An arginine on one of the target's strands offered the starting binder two kinds of contact at once: a charged tip that paired with three glutamates, and a side chain long enough for an isoleucine to rest against. The target was a cupin type-2 domain-containing protein from Agromyces, and the design was a minibinder of 63 residues. Nothing was measured at the bench; every structure and outcome here was computed by a structure prediction model.

Target sequence: MADATHTVIATDLAALLDALPIEPGAVRSTRIHKGPGASVVRLSMDAGTVMKEHLAQAPLLVSVLDGRVALEVGGERIDLRSGGVIHIGARVPHAVEAINPSHLLLTVGERTPTAPDAAR

Starting binder sequence: QATEEDYREAFEIHAELYIAGEKSEPRTGIVDVKGFRFRVTALFVRDKNGEIKPYLLSAEELQ

That arginine was target Arg31, and it faced the binder's first helix. The loop after the helix met target Leu55, while the binder's first strand paired with the target backbone at Ser29. Each variant was made from the baseline, the best binder design up to that point.

With p.Leu17Ala, in the first helix, computed binding went down. The leucine had rested against target Val41, whereas alanine only grazed target Leu43, Met51 and His54. Removing three carbons probably left this hydrophobic surface poorly covered, and a salt bridge and a backbone hydrogen bond gained elsewhere did not compensate.

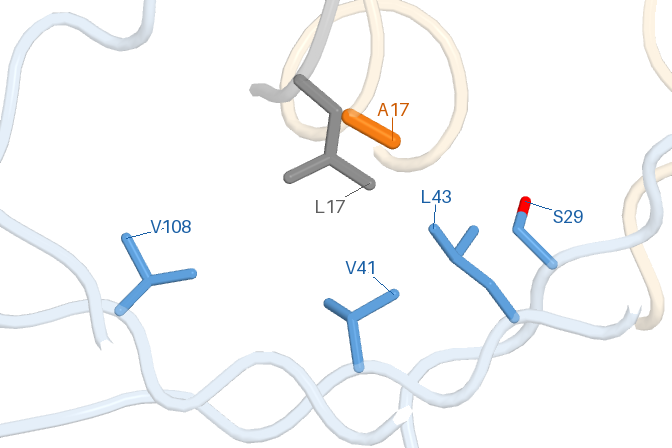
The p.Leu17Ala mutation, with the old side chain in gray, the new one in orange, and target Ser29, Val41, Leu43 and Val108 in blue. Each close-up shows one of several predicted models, with close polar atoms joined by dashes; the description keeps to bonds found in a majority of the models.

The pair p.Leu17Glu and p.Arg27Met was predicted to bind more weakly. Glutamate still touched target Val41 and added a hydrogen bond to target Ser29. In the first strand, methionine lay against target Lys52 but lacked the arginine's hydrogen bond to the backbone of target Glu53. Either that loss or the cost of placing a charge on a nonpolar surface could have been responsible.

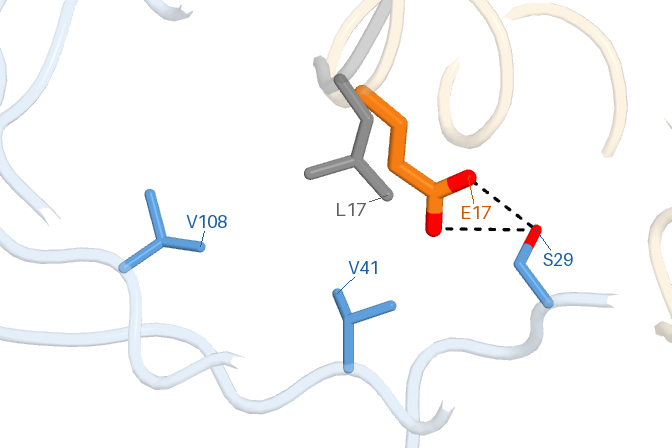
The p.Leu17Glu mutation beside target Ser29, Val41 and Val108.

A variant combining p.Arg27Glu and p.Asp32Glu, both in the first strand, came out behind in the prediction. Binder Glu27 traded the bond to target Glu53 for a salt bridge with target Lys52. Binder Glu32 kept the salt bridge to target Arg28 but left target Leu20, and binder Ile30 lost its backbone bond to target Ser29. Complementary charges apparently could not offset the disturbed strand pairing.

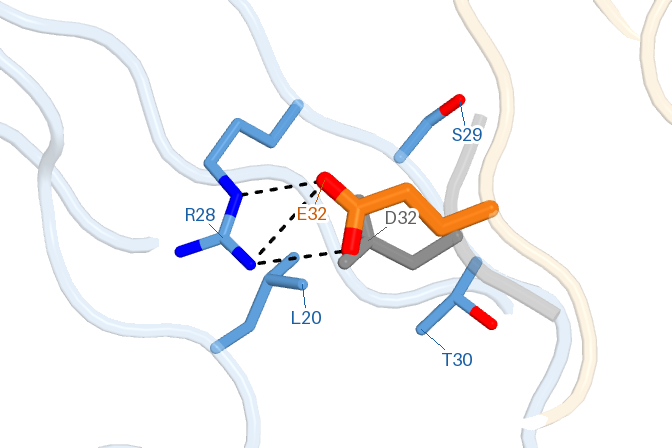
The p.Asp32Glu mutation with target Leu20, Arg28, Ser29 and Thr30.

In the second strand, p.Arg46Lys left computed binding essentially unchanged and was not retained. Neither side chain made lasting contact with the target, and the exchange preserved the positive charge.

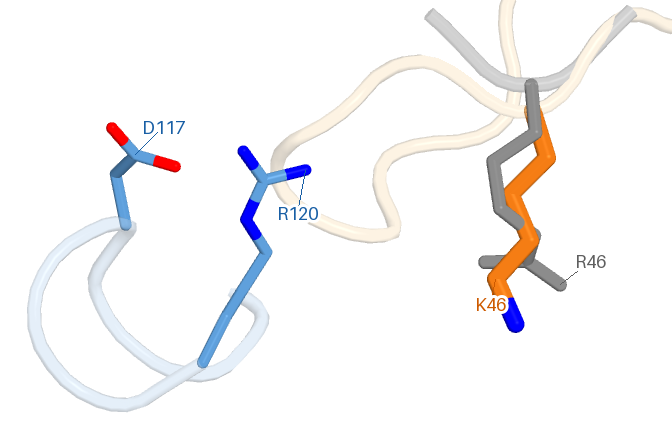
The p.Arg46Lys mutation, drawn with target Asp117 and Arg120.

The helix mutations p.Glu9Ala and p.Glu16Leu together came out level in the prediction, so the starting design remained the baseline. Two salt bridges to target Arg31 and a hydrogen bond to target Ser39 disappeared, while the leucine settled against target Val108. The hydrophobic contact may have balanced the losses, or the polar contacts may have contributed little, as is common where water competes for them.

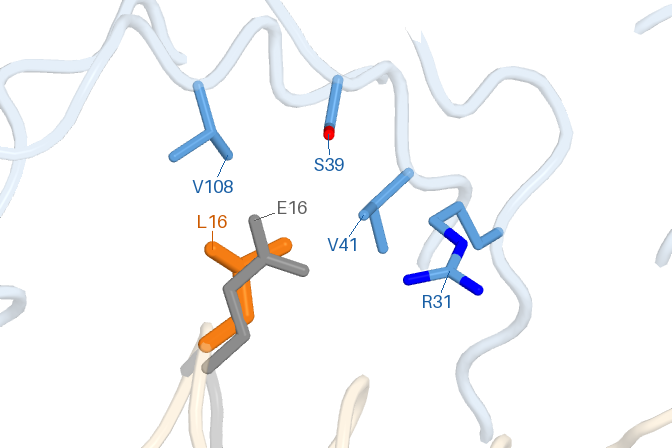
The p.Glu16Leu mutation among target Arg31, Ser39, Val41 and Val108.

In the loop after the helix, p.Ile19Tyr was predicted to boost binding and became part of the baseline. Like isoleucine, tyrosine formed a backbone hydrogen bond with target Leu55 and leaned on target Leu55 and Gln57, so the local contacts did not explain the gain. Farther away, binder Ile30 acquired a backbone bond to target Val27, while the helix gave up a salt bridge to target Arg31 and its bond to target Ser39. The binder may have shifted toward fuller strand pairing.

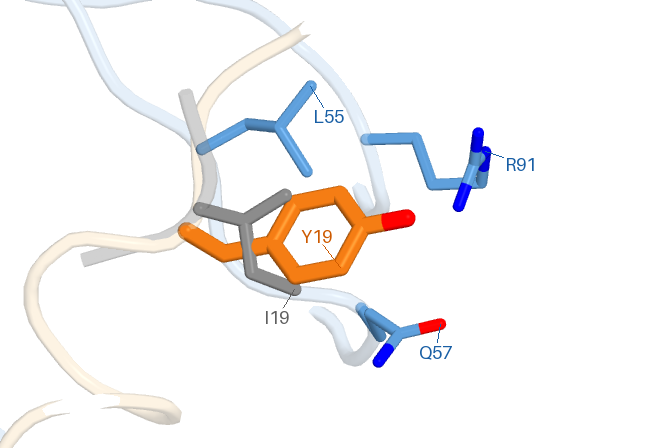
The p.Ile19Tyr mutation with target Leu55, Gln57 and Arg91.

Introducing p.Gly29Asp into the first strand gave what was expected to be a weaker binder. Glycine had only brushed target Val27, and aspartate did no more than brush target Val27 and Ser29. A carboxylate without a partner may have been unwelcome so close to the paired backbones.

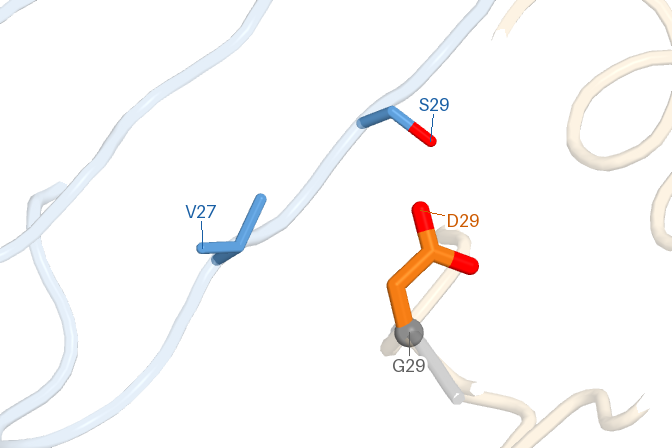
The p.Gly29Asp mutation near target Val27 and Ser29.

With p.Arg27Ile and p.Asp32Ser, computed binding went down sharply, and the binder could no longer be placed reliably on the target. The arginine had hydrogen-bonded to the backbone of target Lys52 and Glu53, and the aspartate had paired with target Arg28. An isoleucine side chain cannot donate hydrogen bonds and serine has no charge, so the strand plausibly lost two anchors at once.

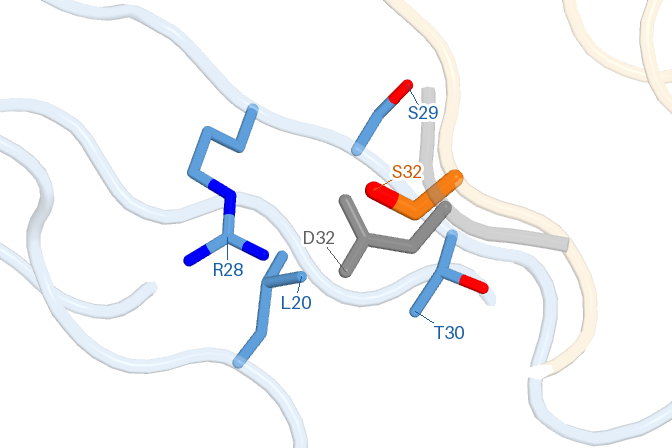
The p.Asp32Ser mutation with target Leu20, Arg28, Ser29 and Thr30.

The p.Ile30Ala variant was predicted to bind far more weakly. Alanine still touched target Arg28 and kept the backbone bond to target Ser29, but the bond to target Val27 was lost. Isoleucine, branched at its beta carbon, favors an extended backbone and offers more surface than alanine, so it probably helped hold this strand against the target.

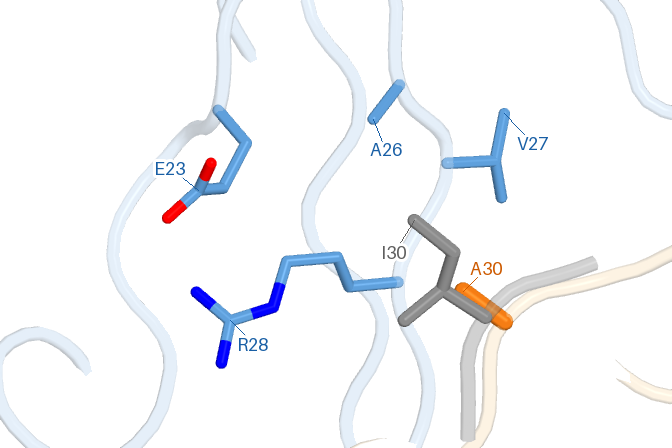
The p.Ile30Ala mutation beside target Glu23, Ala26, Val27 and Arg28.

Shortening a helix side chain through p.Glu9Asp produced a design that came out ahead in the prediction and replaced the baseline. By this stage the glutamate made only marginal contact with target Arg31, and aspartate had no persistent partner on the target. The contacts offered no explanation for the improvement.

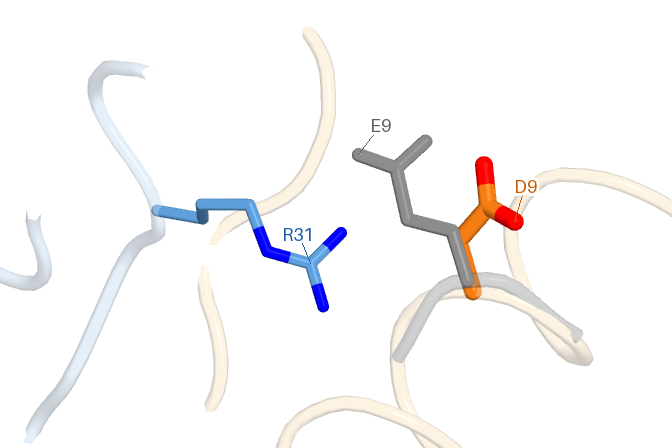
The p.Glu9Asp mutation, drawn with target Arg31.

At the end of the helix, p.Tyr18Asn made no appreciable difference to predicted binding and was not carried forward. Tyrosine had lain against target Met51, whereas asparagine merely skimmed target His54, and binder Ile30 lost a contact with target Glu23. The aromatic ring thus appeared dispensable.

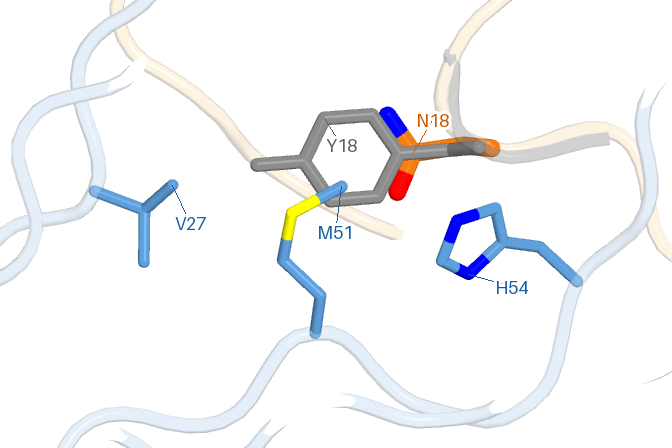
The p.Tyr18Asn mutation with target Val27, Met51 and His54.

At the same position, p.Tyr18Ala was predicted to diminish binding greatly. Alanine had no stable contact with the target. Binder Ile30 again lost target Glu23, but now also its backbone bond to target Val27, and binder Arg27 lost its bond to target Lys52. Since asparagine had been tolerated, the missing ring was an insufficient explanation. A side chain larger or more polar than alanine may have helped seat the first strand.

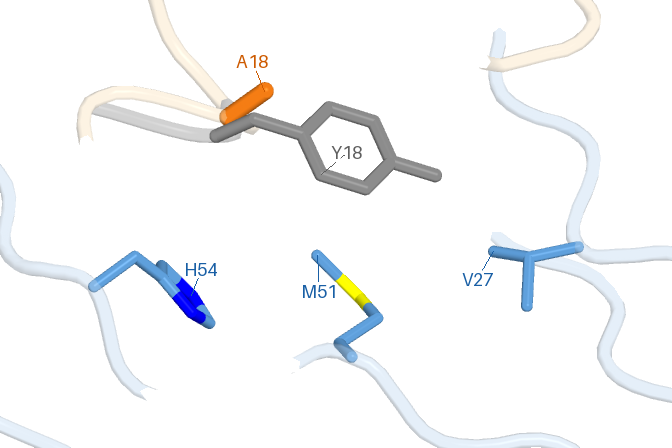
The p.Tyr18Ala mutation with target Val27, Met51 and His54.

The combination of p.Ile13Asp and p.Asp32Trp came out far behind in the prediction, which yielded no trustworthy arrangement of the complex. The helix isoleucine had rested on target Arg31, and the strand aspartate had engaged target Leu20, Arg28, Ser29 and Thr30. Tryptophan removed a complementary charge and may have been too bulky, although its effect could not be separated from that of losing the isoleucine.

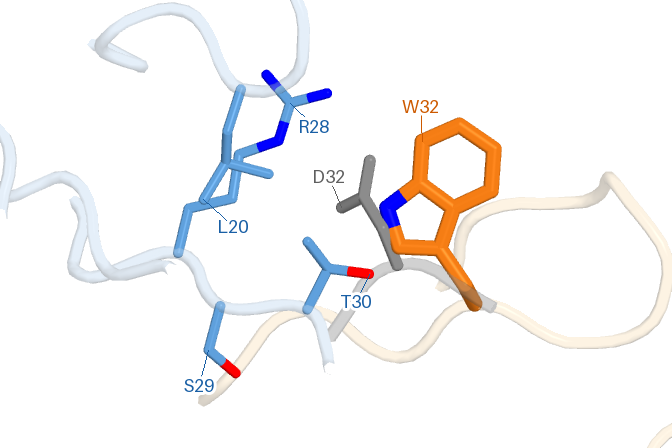
The p.Asp32Trp mutation, laid onto the earlier design's pose, with target Leu20, Arg28, Ser29 and Thr30.

Two mutations that preserved charge, p.Glu16Asp and p.Arg27Lys, gave a design expected to be a much weaker binder. The shorter aspartate no longer formed a salt bridge with target Arg31. Lysine kept the bond to the backbone of target Glu53 but lost contact with target Lys52, whose salt bridge to binder Glu25 also vanished. Leucine at binder position 16 had been tolerated in an earlier pair, which cast some suspicion on the lysine without isolating it.

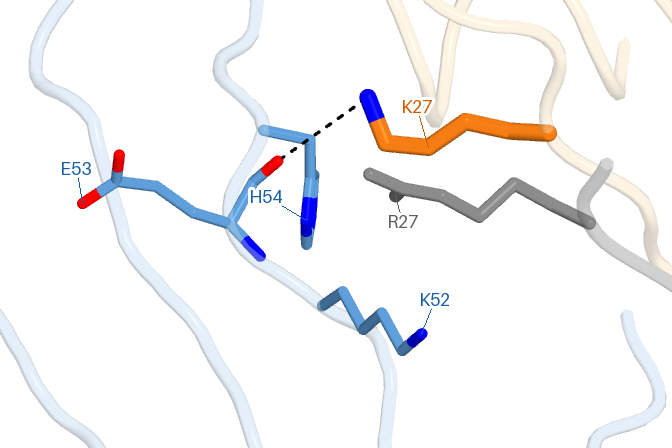
The p.Arg27Lys mutation beside target Lys52, Glu53 and His54.

Computed binding went down with p.Arg37Asn, in the second strand. Arginine had formed a salt bridge with target Glu23 while lying near the like charge of target Arg28. Asparagine removed both interactions, and binder Ile30 also lost touch with target Glu23. The attraction had apparently outweighed the repulsion.

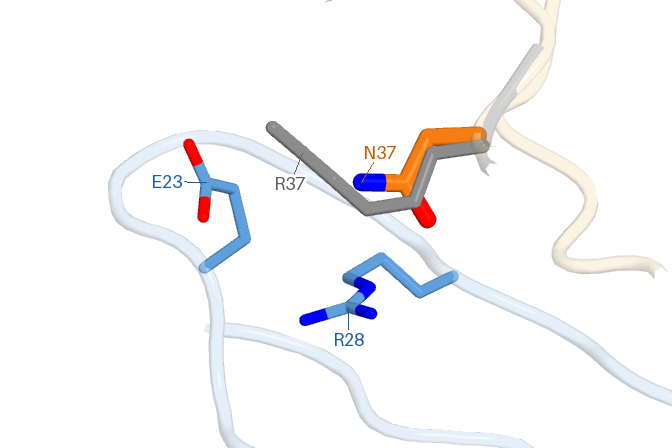
The p.Arg37Asn mutation with target Glu23 and Arg28.

A variant carrying p.Tyr19Pro and p.Phe36Arg was predicted to bind much more weakly. Proline still lay against target Leu55, but the backbone hydrogen bond was gone, as were two polar links from the binder to target Lys52. Binder position 36, in the second strand, had no regular target contact in either form. Proline, which restricts the backbone and lacks an amide hydrogen, may have distorted the loop, and arginine may have unsettled the binder's own fold.

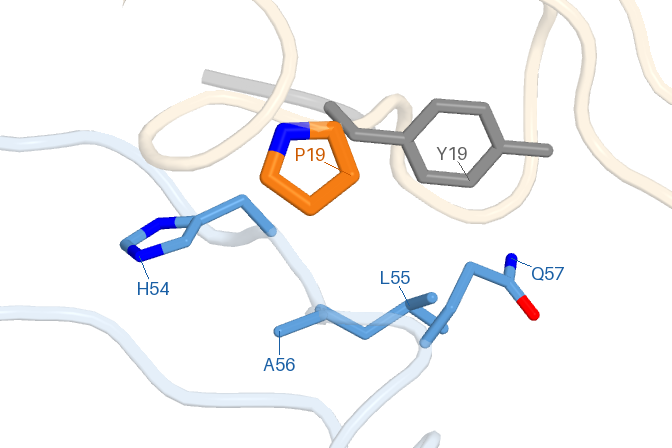
The p.Tyr19Pro mutation along target His54, Leu55, Ala56 and Gln57.

With the adjacent loop mutations p.Ala20Pro and p.Gly21Ser, computed binding went up, and both entered the baseline. Proline, like alanine, only grazed target Glu53 and His54. Serine hydrogen-bonded to target Glu53 and nestled against target Pro93, where glycine had held no contact. Binder Leu17 also reached target Leu43, although two links to target Lys52 were lost. The new contacts and a stiffer loop may both have helped.

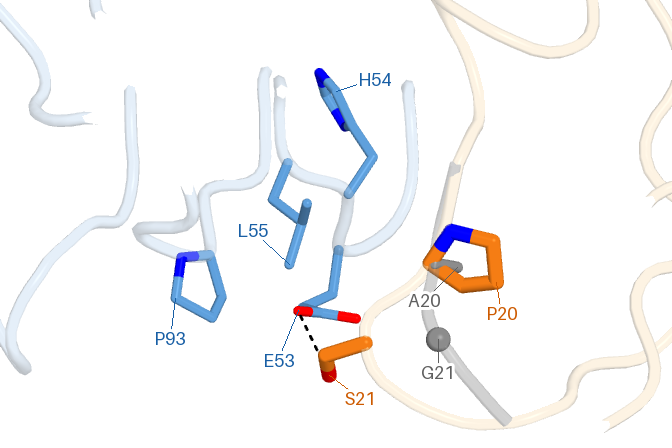
The p.Ala20Pro and p.Gly21Ser mutations with target Glu53, His54, Leu55 and Pro93.

Pairing p.Tyr19Pro with p.Ser21Gly was predicted to diminish binding severely. Glycine gave up the serine's hold on target Glu53 and Pro93. Proline kept a backbone bond to target Leu55 this time but no longer lay snugly against it. Binder Leu17 shifted from target Leu43 and Met51 to target Val41, and binder Ile30 lost its bond to target Val27, suggesting that the loop influenced how the whole binder sat.

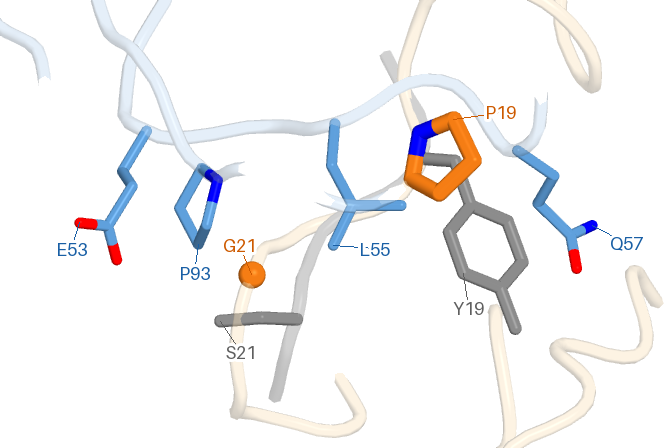
The p.Tyr19Pro and p.Ser21Gly mutations with target Glu53, Leu55, Gln57 and Pro93.

The best design overall carried p.Glu9Asp, p.Ile19Tyr, p.Ala20Pro and p.Gly21Ser. It was predicted to bind far more tightly than the starting design, and its interface was modelled with confidence.

Final binder sequence: QATEEDYRDAFEIHAELYYPSEKSEPRTGIVDVKGFRFRVTALFVRDKNGEIKPYLLSAEELQ

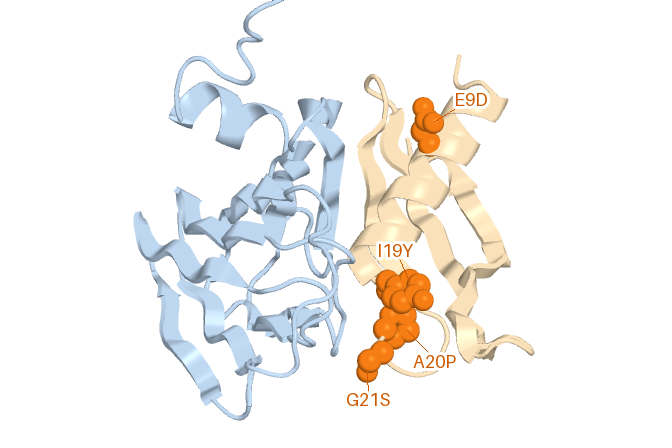
The whole final complex, with the target in pale blue, the binder in pale orange, and side chains that differ from the start as orange spheres.

Against this target, the predictions favored a binder strand paired with the backbone of target Val27 and Ser29. On the binder, they preferred a branched hydrophobic residue at position 30, a short acid at 32 to meet target Arg28, and arginines at 27 and 37 to reach the backbone of target Glu53 and the charge of target Glu23, respectively. In the helix, they favored leucine at 17 against target Leu43 and Met51, and tyrosine or asparagine over alanine at 18. Binder Ile13 remained on target Arg31 and binder Glu12 on target Lys34, though neither was tested alone, while the salt bridges to target Arg31 appeared expendable. The preferred loop placed tyrosine at 19 against target Leu55, followed by proline and a small hydrogen-bonding serine facing target Glu53.

The predictions argued against alanine at binder positions 17, 18 and 30, aspartate at 29 and asparagine at 37. They also disfavored every variant that placed proline at 19 or replaced binder Arg27 or Asp32, even with a residue of the same charge, although each of those changes was seen only alongside a second mutation.